# Nanobody design against a DUF6292 domain-containing protein

The target is a DUF6292 domain-containing protein from Streptosporangiales.

Target sequence: MAIRHVEPYTDEWLQQPISYVQQVVELLGDEVADWWEGPCDPRDATLRLTDGTALVWDEESGWRLGTFVSGGRGRHTELTGVRYLGHGLLPRPERVPSALQDARAGVGASSAWRPCYRSHRNCRDGFDVALDFYALA

Starting nanobody, numbered sequentially along the chain: EVQLVESGGGLVQTGDSLRLSCAASGSNIEDYITAWFRQAPGKQRELVARVSDEARRKYADFAKVRFTISRDTAKQTVYLQMSSLRPEDTAVYYCAVLEDVDVYWGQGTQVTVSS

All structures and outcomes here are computed predictions, and none has been tested by experiment.

## Design 1

Changing Ser52 to Asn in CDR2 of the starting nanobody is predicted to diminish binding. Both side chains hydrogen-bond to target Glu94, but the larger Asn may disturb its neighbours: binder Arg50 stops resting against target Tyr134, and binder Arg56 against target Leu27 and Glu94. The starting nanobody remains the current lead.

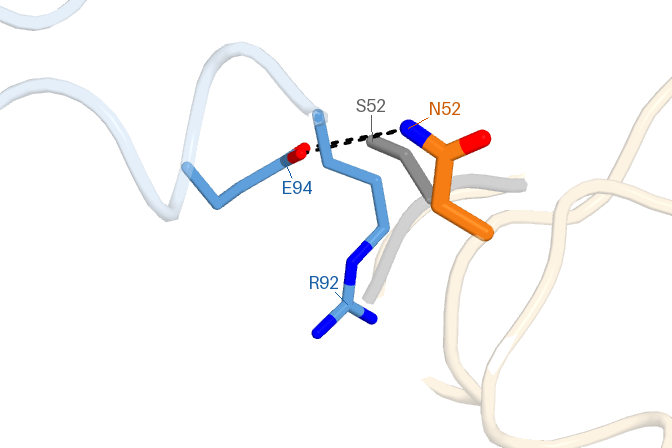
Ser52 to Asn beside target Arg92 and Glu94, with the old side chain gray, the new one orange and target residues blue. These views use one predicted model apiece and draw its polar contacts as dashes; a bond that most other predictions lack is treated as absent in the text.

## Design 2

Two CDR3 edits, Ala96 to Pro and Asp100 to Gly, are together predicted to be beneficial, and both are carried forward. Pro96 lies against target Phe133, as Ala did. Gly100 only grazes target Leu90, whereas Asp hydrogen-bonded to the backbone of target Leu89 and Leu90. These contacts do not explain the gain, and this comparison cannot separate the edits.

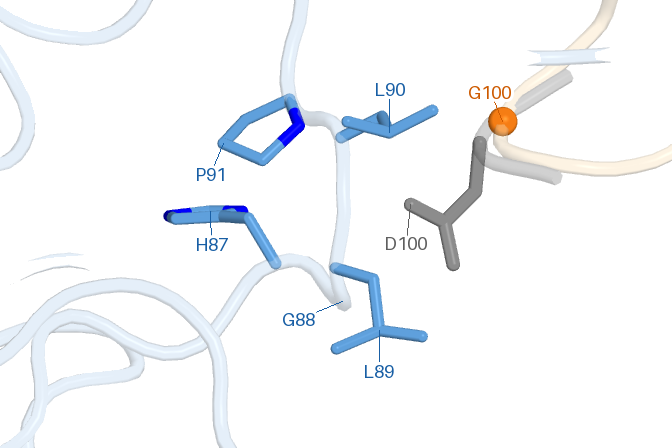
Asp100 to Gly beside the target loop from His87 to Pro91.

## Design 3

With Arg50 to Tyr and Ser52 to Asp in CDR2, the nanobody is predicted to bind far worse. Tyr50 keeps a hydrogen bond to target Gln23 but loses Arg's bonds to the target backbone at Phe133 and Leu136. Asp52 replaces a hydrogen bond to target Glu94 with a close approach of like charges. Either could be costly, and neither is kept.

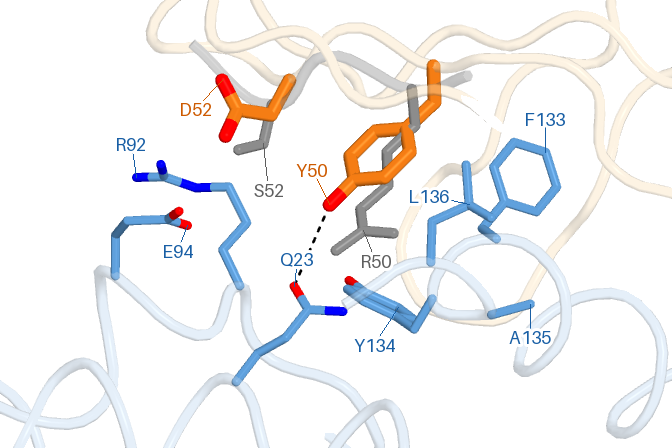
Arg50 to Tyr and Ser52 to Asp, with target Gln23, Glu94, Phe133 and Leu136.

## Design 4

Leu98 to Phe, in CDR3, is expected to hurt greatly. Leu nestles against target Ala130, Phe133 and Tyr134, whereas the Phe variant yields no reliable model of the complex. The rigid ring may be too bulky for this spot, and the current lead keeps Leu.

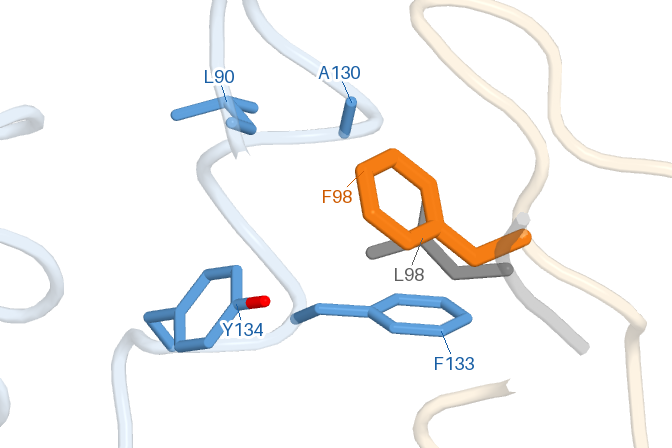
Leu98 to Phe near target Ala130, Phe133 and Tyr134.

## Design 5

Reverting Gly100 to Asp in CDR3 is predicted to boost binding. Where Gly hardly reached the target, Asp contacts target Gly88 and again hydrogen-bonds to the backbone of Leu89 and Leu90, as suits a carboxylate facing exposed amides. This becomes the current lead. Since it differs from the start only by Pro96, the proline is beneficial in its own right, perhaps by stiffening the base of CDR3.

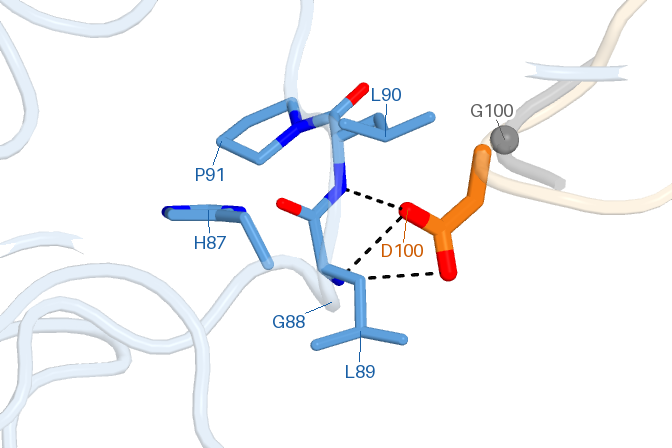
Gly100 to Asp beside target Gly88, Leu89 and Leu90.

## Design 6

Arg50 to Trp, in CDR2, gives a much poorer predicted binder and is discarded. Trp lies against target Gln23 and Leu136 and still bonds to the Phe133 backbone, but it loses the hydrogen bonds to Gln23 and the Ala135 backbone, along with the Tyr134 contact. As with Tyr, a ring seems unable to replace Arg's several hydrogen-bond donors.

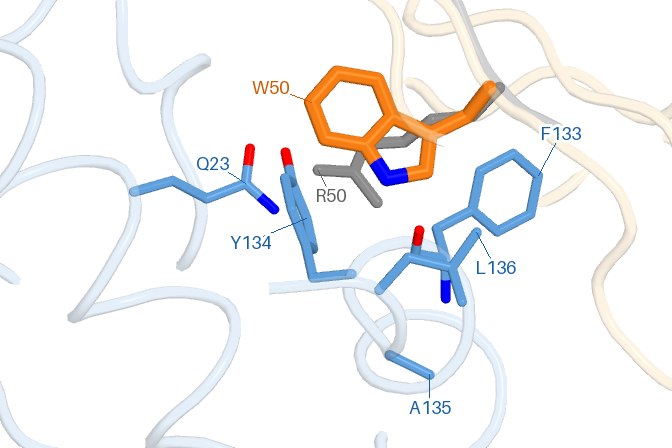
Arg50 to Trp among target Gln23, Phe133, Tyr134, Ala135 and Leu136.

## Design 7

Replacing Asp53 with Leu in CDR2 is predicted to be strongly deleterious, so Asp stays. The edit removes a like-charge approach to target Glu94, and Leu leans on target Arg92 instead. However, binder Glu30 and Asp31 lose their backbone hydrogen bonds to Arg92. A hydrophobic side chain may unsettle this charged patch more than the apparent repulsion did.

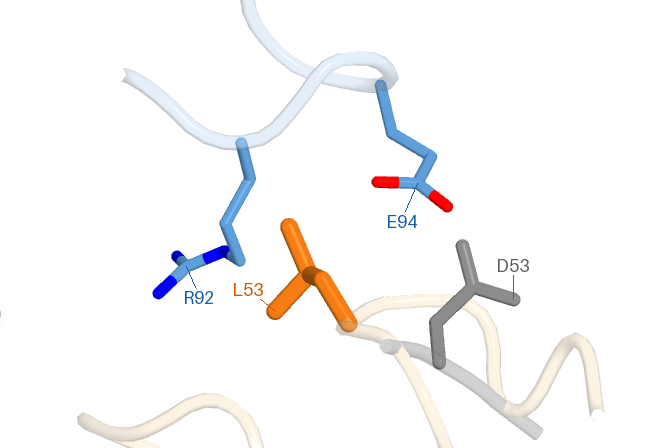
Asp53 to Leu near target Arg92 and Glu94.

## Design 8

Ser52 to Thr, in CDR2, is predicted to be neutral, leaving the current lead in place. Thr retains both the hydrogen bond to target Glu94 and a backbone hydrogen bond to target Arg92. The position apparently tolerates an extra methyl group when the short hydroxyl side chain is otherwise preserved.

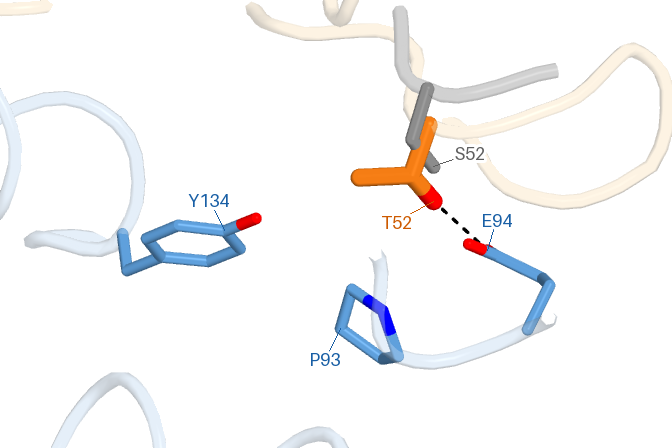
Ser52 to Thr near target Pro93, Glu94 and Tyr134.

## Design 9

The CDR3 edit Leu98 to Arg is expected to hurt. Arg keeps Leu's contacts with target Ala130, Phe133 and Tyr134 and adds hydrogen bonds to Tyr134 and the Leu90 backbone, while binder Val101 loses contact with target Leu90. The new bonds may not repay the cost of placing a charge in nonpolar surroundings. Leu is retained.

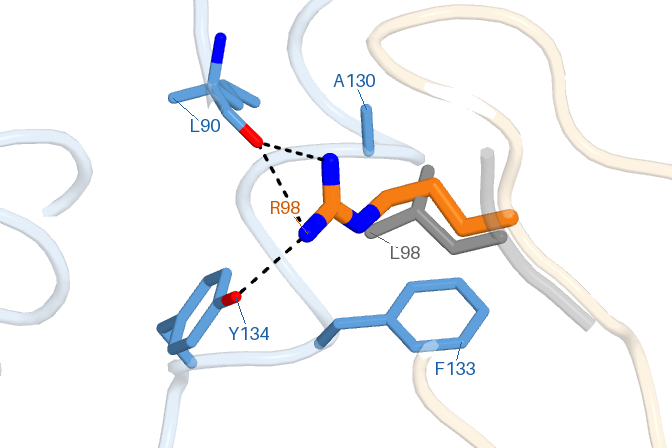
Leu98 to Arg among target Leu90, Ala130, Phe133 and Tyr134.

## Design 10

Combining Pro96 to Val with Leu98 to Ile in CDR3 is predicted to diminish binding sharply, and both edits are dropped. Val96 still meets target Phe133 but lacks proline's backbone constraint. Ile98, which branches closer to the backbone than Leu, touches target Ala130 and Phe133 but misses Tyr134. Either change could be responsible.

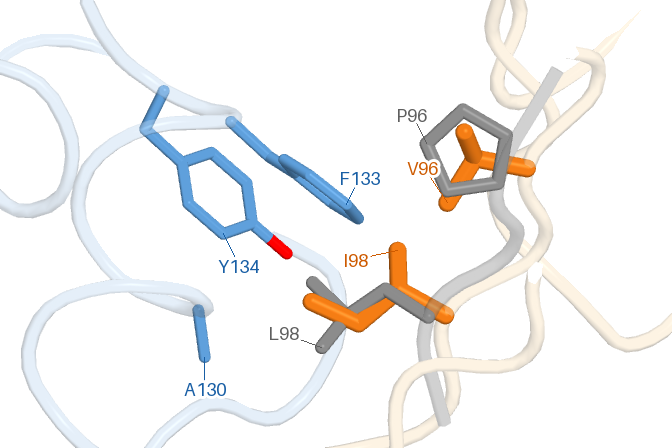
Pro96 to Val and Leu98 to Ile against target Ala130, Phe133 and Tyr134.

## Design 11

Ile33 to Val, in CDR1, makes a better predicted binder and becomes the current lead. The shorter side chain stays against target Arg92 and trades target Tyr134 for Phe133. In the binder's framework, Leu47 gains contacts with target Phe133 and Leu136, and Trp105 with target Met1. Removing one carbon may let the surfaces settle together, although binder Asp31 loses its backbone bond to Arg92.

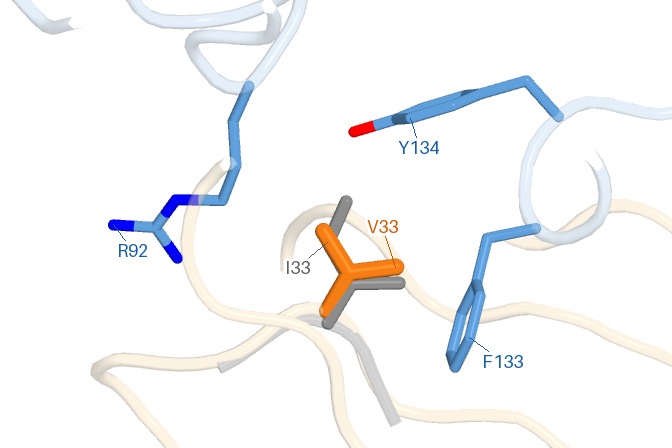
Ile33 to Val beside target Arg92, Phe133 and Tyr134.

## Design 12

Val33 to Ile in CDR1, paired with Leu98 to Ile in CDR3, is predicted to bind worse and is set aside. Ile33 shifts from target Phe133 back to Tyr134, and Ile98 again misses Tyr134. Undoing the previous gain could alone account for the decline. This sequence differs from Design 10 only in having Pro96, so its milder decline suggests that Val96 contributed to that earlier loss.

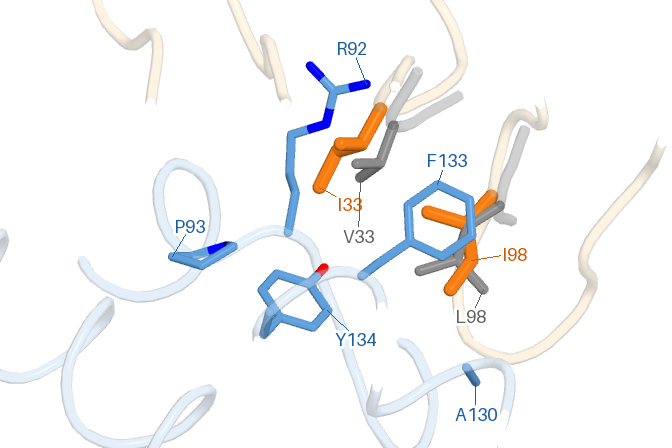
Val33 to Ile and Leu98 to Ile, with target Arg92, Ala130, Phe133 and Tyr134.

## Design 13

In CDR2, Ser52 to Gln with Arg56 to Pro is predicted to be deleterious. Gln52 keeps the hydrogen bond to target Glu94 and adds one to target Gln23. Pro56 makes no lasting contact, whereas Arg bonded to Gln23, lay against target Leu27 and formed salt bridges with target Glu26 and Glu94. Losing that network is a plausible cause, though the edits are not separated. Neither is kept.

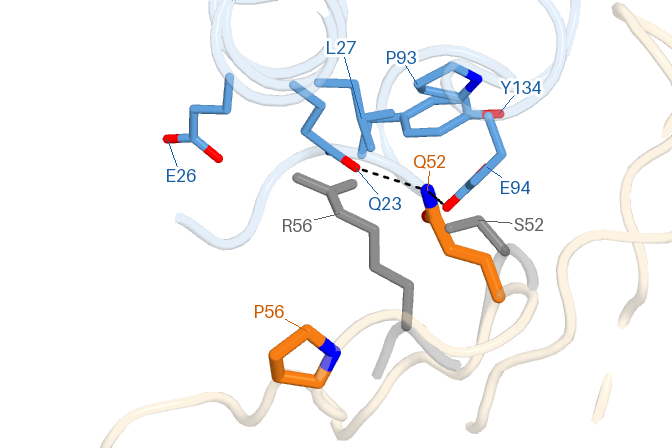
Ser52 to Gln and Arg56 to Pro near target Gln23, Glu26, Leu27 and Glu94.

## Design 14

With Ala35 to Ile in CDR1, the nanobody is predicted to bind much worse, so Ala stays. Both residues touch target Phe133, but with Ile the binder's Phe37, Leu47 and Trp105 lose contact with target Asp132, Phe133 and Val129, respectively. The extra bulk probably props the target helix away from the framework.

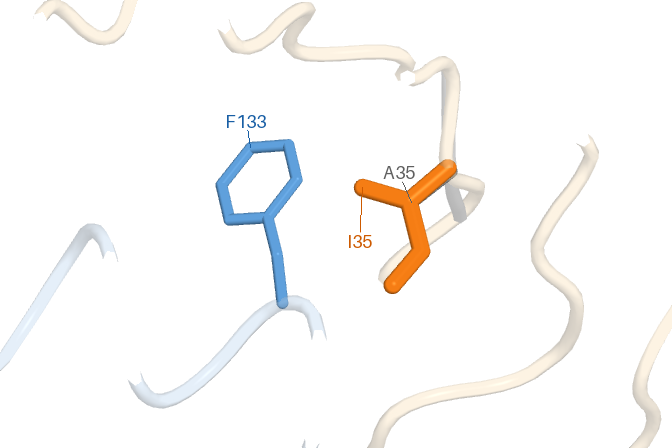
Ala35 to Ile against target Phe133.

## Design 15

Arg50 to Met in CDR2 and Asp100 to Lys in CDR3 are together expected to hurt severely. Met50 still rests on target Tyr134 but gives up the hydrogen bonds to target Gln23 and the Phe133 backbone. Lys100 only brushes target Leu90, losing Asp's bonds to that loop. Two polar anchors vanish at once, so their costs cannot be apportioned, and the current lead stands.

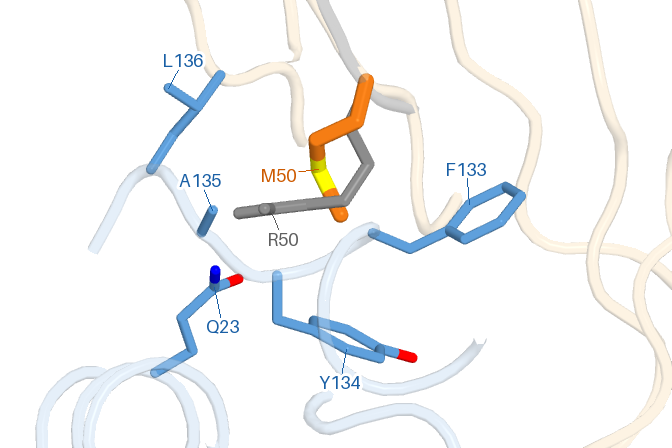
Arg50 to Met near target Gln23, Phe133 and Tyr134.

## The best design and what the target favors

The best design is Design 11, which carries Ile33 to Val and Ala96 to Pro. It has a confidently modelled interface and is predicted to bind far better than the start.

Final nanobody: EVQLVESGGGLVQTGDSLRLSCAASGSNIEDYVTAWFRQAPGKQRELVARVSDEARRKYADFAKVRFTISRDTAKQTVYLQMSSLRPEDTAVYYCPVLEDVDVYWGQGTQVTVSS

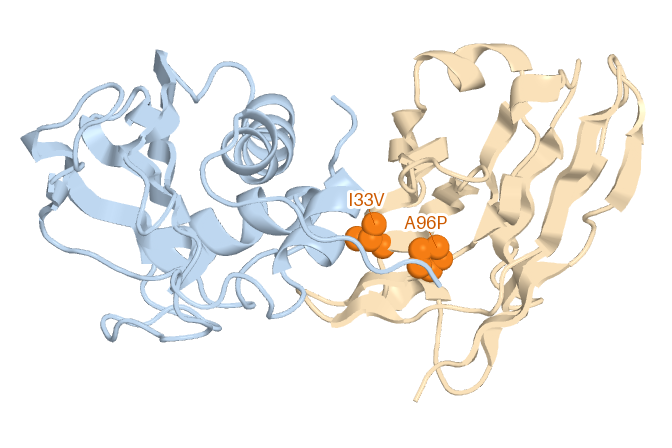
The whole final complex, with the target pale blue, the binder pale orange and the side chains that differ from the start as orange spheres.

The predictions favor a snug, nonpolar cradle for target Phe133, formed by binder Val33, Ala35, Phe37, Leu47, Pro96, Leu98 and Val103. Within it, they prefer compact side chains at 33 and 35, proline at 96, and Leu at 98, where it also reaches target Ala130 and Tyr134.

Around this core, they favor specific polar partners. Binder Arg50 bonds to target Gln23 and the Phe133 backbone, and binder Asp100 to the backbone of target Leu89 and Leu90. Ser or Thr at binder position 52 suits target Glu94, while binder Arg56 pairs with target Glu26 and Glu94, although it was never changed alone.

The predictions argue against extra bulk at binder position 35, Phe or Arg at 98, Asn at 52, Leu in place of Asp53, and Gly at 100. Every design that replaced Arg50 also fared far worse. Near target Phe133, fit appears to matter more than added bulk or extra hydrogen bonds.